Engineer: The target is a START domain-containing protein of the coenzyme Q-binding COQ10 type, from Pseudonocardiaceae, and the sequence may be just one domain of it. The site combines a helical surface with neighboring strands and loops, and the binder is a 119-residue nanobody.

Target: MRSTQLWAVVPWVAPDVAFGRLVDATVFPALSEEIRSIDEARPPAPGVPRHTEWAVAFRRGVLRWTQWENIDHVRRAAVFGQVDGDFAEFGGAWRVQPEDEGCRVVFEVTYDFGIESLASAMDPIAERLLLRVAGDILRGVFGPETELRVDRDHHTTIAEVG

Starting nanobody: QVQLVESGGGLVQAGGSLRLSCAASGITISNYYMGWYRQAPGKERELVAGIIETLDFIYYADSVKGRFTISRDNAKNTVYLQMNSLKPEDTAVYYCAAIHLINRDLKYWGQGTQVTVSS

Computed backbone of the complex, before any changes:
Amino acid sequence: MRSTQLWAVVPWVAPDVAFGRLVDATVFPALSEEIRSIDEARPPAPGVPRHTEWAVAFRRGVLRWTQWENIDHVRRAAVFGQVDGDFAEFGGAWRVQPEDEGCRVVFEVTYDFGIESLASAMDPIAERLLLRVAGDILRGVFGPETELRVDRDHHTTIAEVG
Amino acid sequence: QVQLVESGGGLVQAGGSLRLSCAASGITISNYYMGWYRQAPGKERELVAGIIETLDFIYYADSVKGRFTISRDNAKNTVYLQMNSLKPEDTAVYYCAAIHLINRDLKYWGQGTQVTVSS
């Protein structure tokens, strides 16, 4: 199982405004070529989280999964996890935290394909894909010049521009 | 009943070639991760090559990259390992493995086939 984070500091946008741009995942396919589709499978209801069905390019194939999504407007967190799909484990969150004159937007994800002998080969490819998708979303939502940072296994580096 | 049956092993001189086959029954290989593993005497089992069809993903260990080729024939429900430019260090028992892509608890191993590369 692997965990990683991607974040950006968005100095010109209020936290509630920034979070409002991230709560509807069905707009994300327009922002990233890697996302083939995101479709609503089940709308949110009291006590019942929203479900979305994702299809994302992976190499020459497609990763597919259904995820639940819980939106916490008070804490500015959009938490998600896999209901069913191509991962053995998958989950994470979008979080928005006040910072200076704006906010910090954090994408965090944990994943596992469940094929132990392939982990050293597959996990880096999946990480690069997930960070590229998250980076495309952040730049699509906050502008192409948004500076991205990555924390891989307890180390922060400047994210590769996609 | 699921079975994976390896064949094509044997004795070959260094620089030679062999083609291993893994014939599967009781599963449809396109729904599985299919991998070739090997275990030499006194060593841990290691992944040699693996394939996930739905992702178009193929892996090779560094020690065999450029010399070995994994392939599949879905009509025959068979996975192959073409081994070229064989070296004495390739000597091992070679195993085929299958792991179901939806339920990772469904794992199957073949009985293995011996490959011996003489110098």

How do the two meet?

Analyst: All structures and outcomes here are computed, and none has been checked by experiment. Numbering runs sequentially along each chain, without an antibody scheme.

The nanobody's Y33, L47, I52, F57 and Y59 gather around target L118, in a hydrophobic patch that includes I115, A121 and M122. Framework Y37 hydrogen-bonds to target S117. In CDR2, L55 and D56 meet the target stretch from F58 to L63, while R104 in CDR3 reaches the target's loop backbone.

Engineer: Each trial is compared with the best design so far, the baseline. What does F57W in CDR2 do?

Analyst: Predicted binding is much weaker. The phenylalanine rests against target L118 and M122, whereas the tryptophan variant has no reliable placement on the target. The larger double ring may not fit against this helical surface.

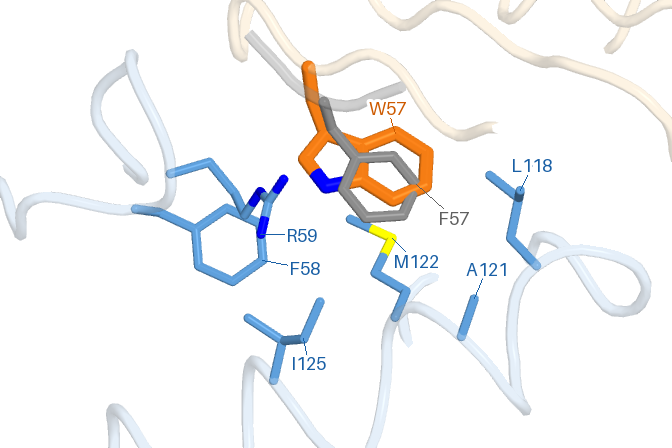
F57W near target L118, M122 and I125, with the old side chain gray, the new one orange and target residues blue. The close-ups each come from a single predicted structure, whose polar contacts are dashed; the discussion ignores those that don't recur across predictions.

Engineer: What about L55I, in the same loop?

Analyst: It is inferior by the score. Leucine contacts target F58 and L63, and its backbone hydrogen-bonds to that of target G61. Isoleucine keeps F58 and picks up target D86, but loses L63 and the bond. Branching closer to the backbone probably disturbs how the loop lies along the strand.

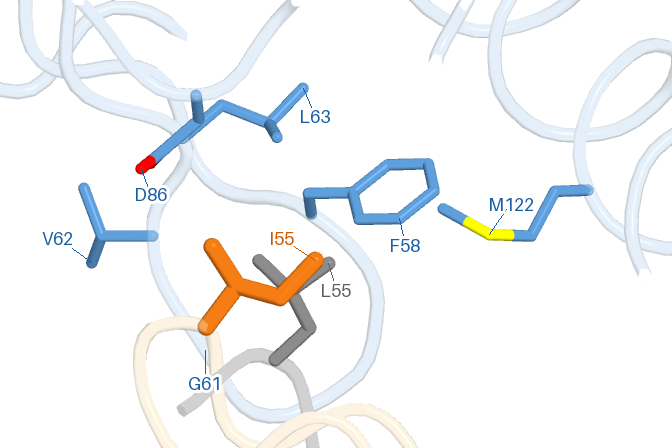
L55I among target F58, G61, L63 and D86.

Engineer: And histidine at binder position 57, F57H?

Analyst: The predicted effect is strongly negative. No dependable binding arrangement emerges to replace the phenylalanine's packing on target L118 and M122. Histidine is smaller and more polar, which likely suits those greasy side chains poorly.

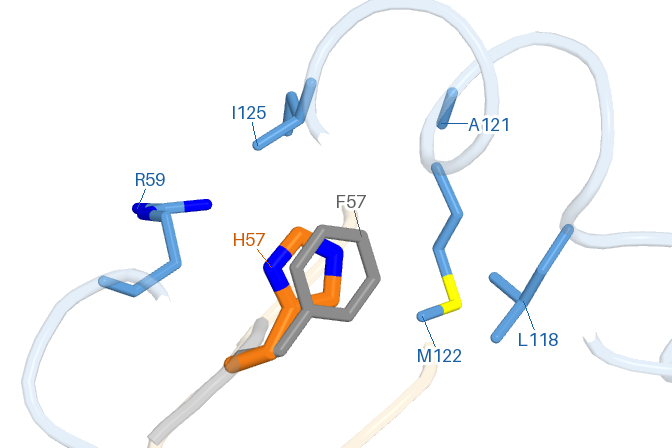
F57H overlaid on the earlier design's pose, near target L118, A121 and M122.

Engineer: How does F57V fare?

Analyst: It is far inferior by the score, and its position on the target is uncertain. Valine is hydrophobic but probably too short to cover target L118 and M122. Together, the three replacements suggest that phenylalanine's size, shape and nonpolar face all matter.

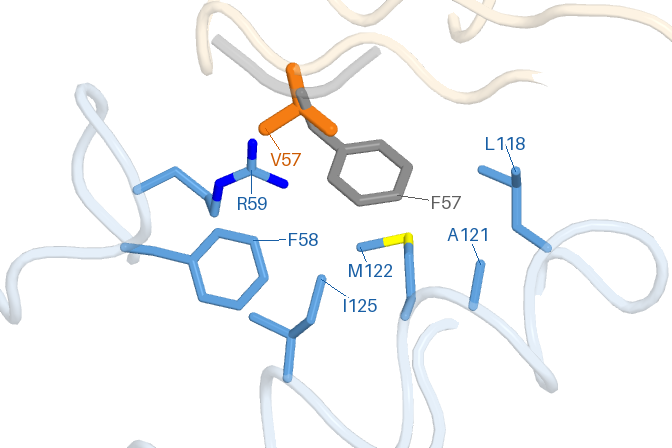
F57V laid onto the earlier design's pose, with target F58, L118, M122 and I125.

Engineer: Moving to CDR3, what happens with R104F?

Analyst: Predicted binding becomes much weaker. Arginine hydrogen-bonds to the backbone of target D86 and F113 and lies against G114. The variant cannot be placed with confidence, perhaps because a rigid nonpolar ring is a poor partner for exposed polar backbone.

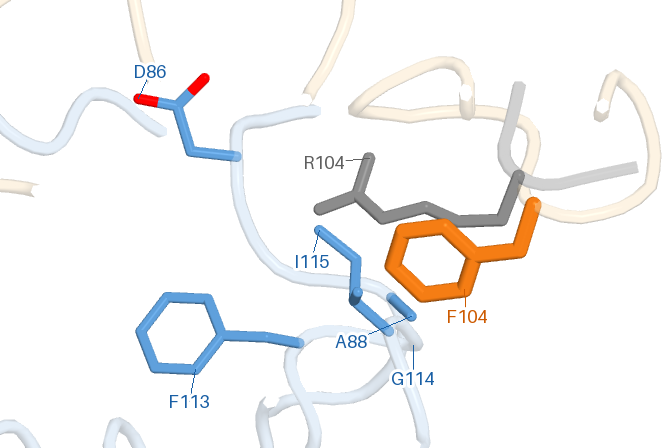
R104F overlaid on the earlier design's pose, beside target D86, F113 and G114.

Engineer: The next trial pairs Y33K in CDR1 with D56Y in CDR2. What is the result?

Analyst: The pair has a large negative predicted effect. In the baseline, Y33 covers target I115 and L118, and D56 leans on target R60. The variant has no trustworthy pose. Putting a charge against the hydrophobic patch could be costly, but the two mutations' effects cannot be separated.

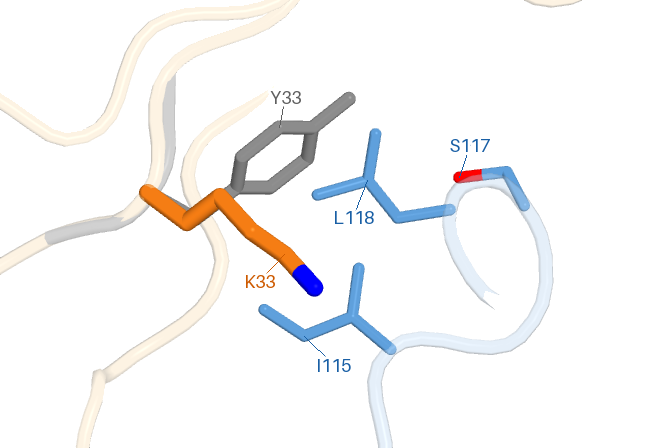
Y33K laid onto the earlier design's pose, near target I115, S117 and L118.

Engineer: What does D56G do on its own?

Analyst: Predicted binding is stronger, so D56G enters the baseline. The aspartate's packing on target R60 gives way to light contact with R59, R60 and G61, and binder T54 gains a backbone-to-backbone hydrogen bond with target V62. Glycine's flexibility may let CDR2 settle along the strand.

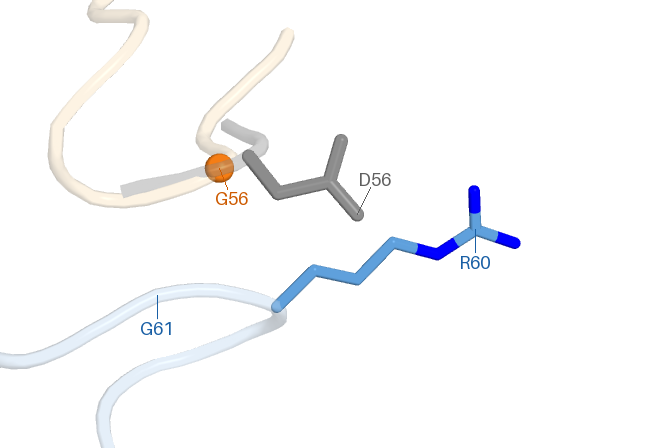
D56G beside target R60 and G61.

Engineer: How about T54I, nearby in CDR2?

Analyst: That mutation is inferior by the score. The backbone bond to target V62 disappears, and isoleucine only brushes target G61, V62 and D86. Although the bond uses main-chain atoms, a bulkier side chain can plausibly shift them out of alignment.

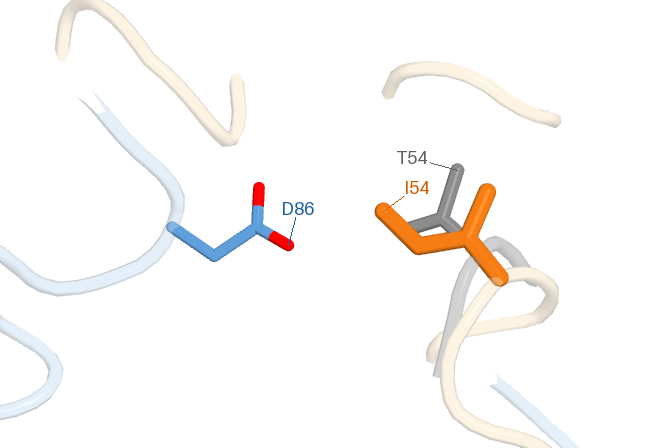
T54I with target D86.

Engineer: And R104K in CDR3?

Analyst: The predicted effect is positive, and R104K joins D56G in the baseline. Lysine keeps the hydrogen bonds to the backbone of target D86 and F113 and the contact with G114, and adds packing on I115. Binder I102 also comes to rest on target G85. A slimmer side chain with the same charge may fit these loops more easily.

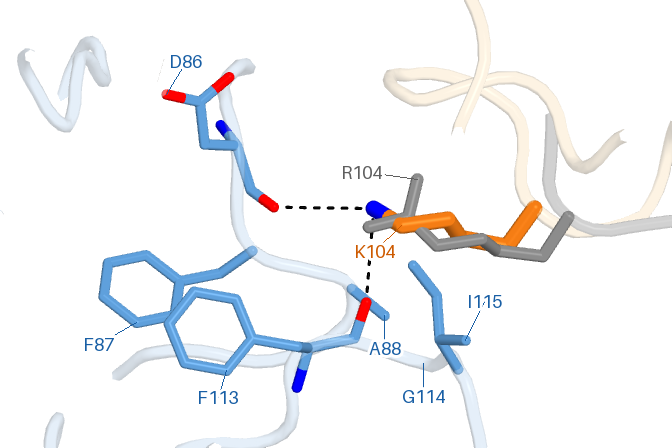
R104K among target D86, F113, G114 and I115.

Engineer: What comes of T54R in CDR2?

Analyst: Binding is predicted to be weaker. Arginine forms a salt bridge with target D86, but the backbone bond to target V62 is gone, and binder I52 loses contact with target L118. The new charge pair apparently does not repay those losses.

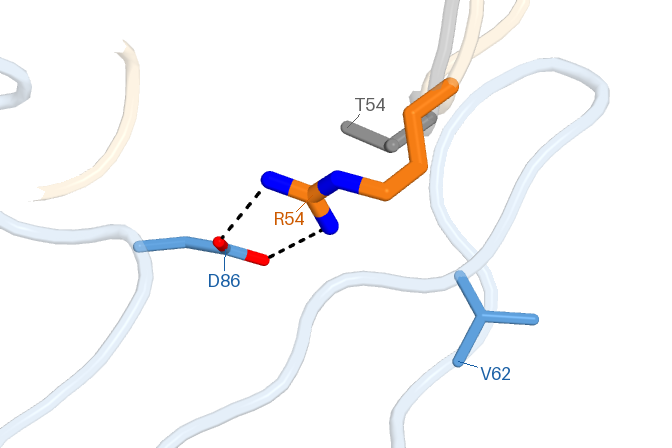
T54R near target V62 and D86.

Engineer: Next are Y33S in CDR1 and L101I in CDR3, together. How do they compare?

Analyst: By the score they are far inferior, with no convincing pose. Binder Y33 normally packs against target I115 and L118, while binder L101 only grazes target G85 and D86. Losing the aromatic ring is a plausible cause, though this trial does not isolate it.

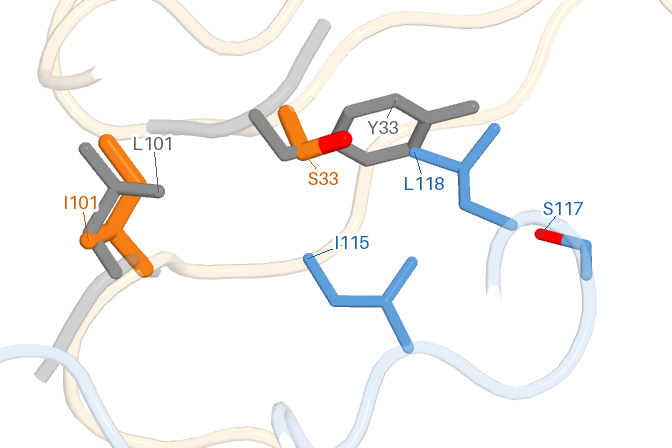
The Y33S and L101I variant, with target I115, S117 and L118.

Engineer: What about G56F in CDR2?

Analyst: Its predicted effect is negative. Phenylalanine packs against target R60, as the original aspartate does, and binder T54 loses its backbone bond to target V62. This supports the idea that backbone freedom here is worth more than side-chain contact.

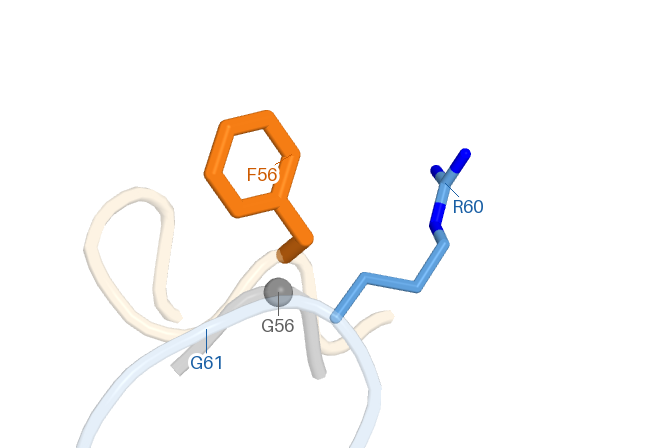
G56F beside target R60 and G61.

Engineer: And I52M with G56A, both in CDR2?

Analyst: Predicted binding is far weaker. Methionine retains the isoleucine's contact with target M122 but not L118, and alanine sits against target R60. Binder L55 also loses its backbone bond to target G61, and binder I102 comes away from target G85. The disturbance seems to spread across the interface, but neither mutation can be blamed alone.

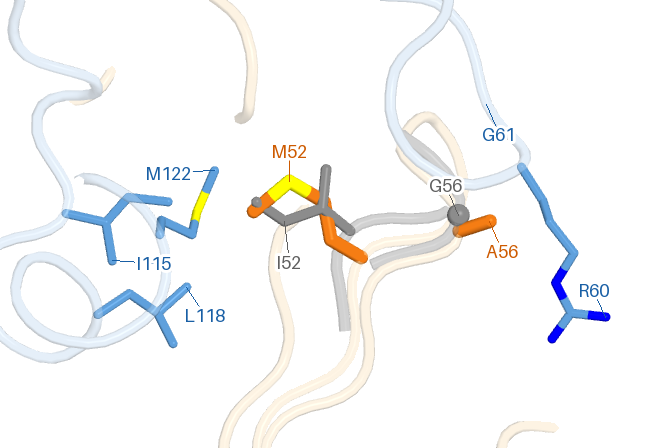
I52M and G56A with target R60, G61, L118 and M122.

Engineer: How does the nanobody respond to Y33W with G56M?

Analyst: The predicted effect is large and negative. The variant has no reliable placement, so its contacts are unknown. Tryptophan may crowd target I115 and L118 where tyrosine fits, and methionine may restrict the loop beside target R60. Either or both could be responsible.

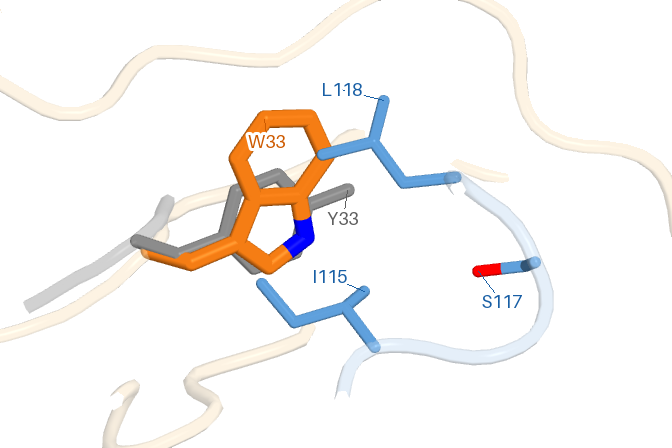
Y33W near target I115, S117 and L118.

Engineer: What about I58D in CDR2 with I102G in CDR3?

Analyst: This pair is superior by the score, and both mutations enter the baseline. Binder position 58 has no persistent target contact before or after. At 102, packing on target G85 becomes light contact along G85 to A88. Meanwhile, binder I52 loses target L118, and binder K104 loses its hydrogen bonds to target D86 and F113. These contacts do not explain the gain, and neither mutation can take sole credit.

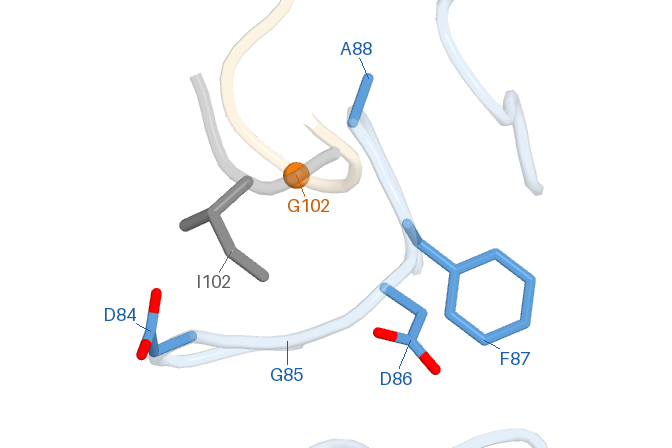
I102G beside target G85, D86, F87 and A88.

Engineer: Which design is best overall?

Analyst: The one carrying D56G, I58D, I102G and R104K. It is far superior to the start by the score, and its interface is predicted with confidence.

Final nanobody: QVQLVESGGGLVQAGGSLRLSCAASGITISNYYMGWYRQAPGKERELVAGIIETLGFDYYADSVKGRFTISRDNAKNTVYLQMNSLKPEDTAVYYCAAIHLGNKDLKYWGQGTQVTVSS

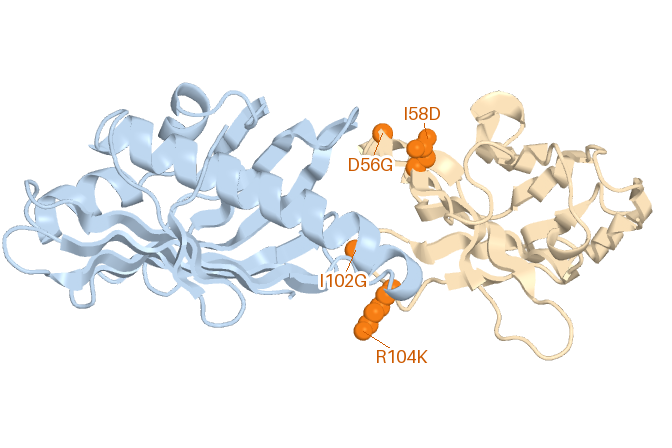
The whole final complex, with the target pale blue, the binder pale orange and side chains that differ from the start as orange spheres.

Engineer: So what does this target want from a binder?

Analyst: The predictions favor close hydrophobic cover around target L118 and M122. Binder F57 is central, also reaching target F58, R59 and I125 in the final design, and phenylalanine is preferred over the larger, smaller and more polar alternatives tried. Binder Y33, L47, I52, Y59 and I99 complete the cover, with Y37 hydrogen-bonding to target S117, though none of these is tested alone.

Along the target strand, they favor backbone pairing of binder T54 with target V62 and binder L55 with target G61, supported by glycine at 56. At binder 104, lysine against target G114 is preferred, although its hydrogen bonds do not persist. Binder D58 and G102 are supported only as a pair.

The predictions argue against replacing binder F57, putting phenylalanine at 104, or trading CDR2's backbone hydrogen bonds for new side-chain contacts, even a salt bridge.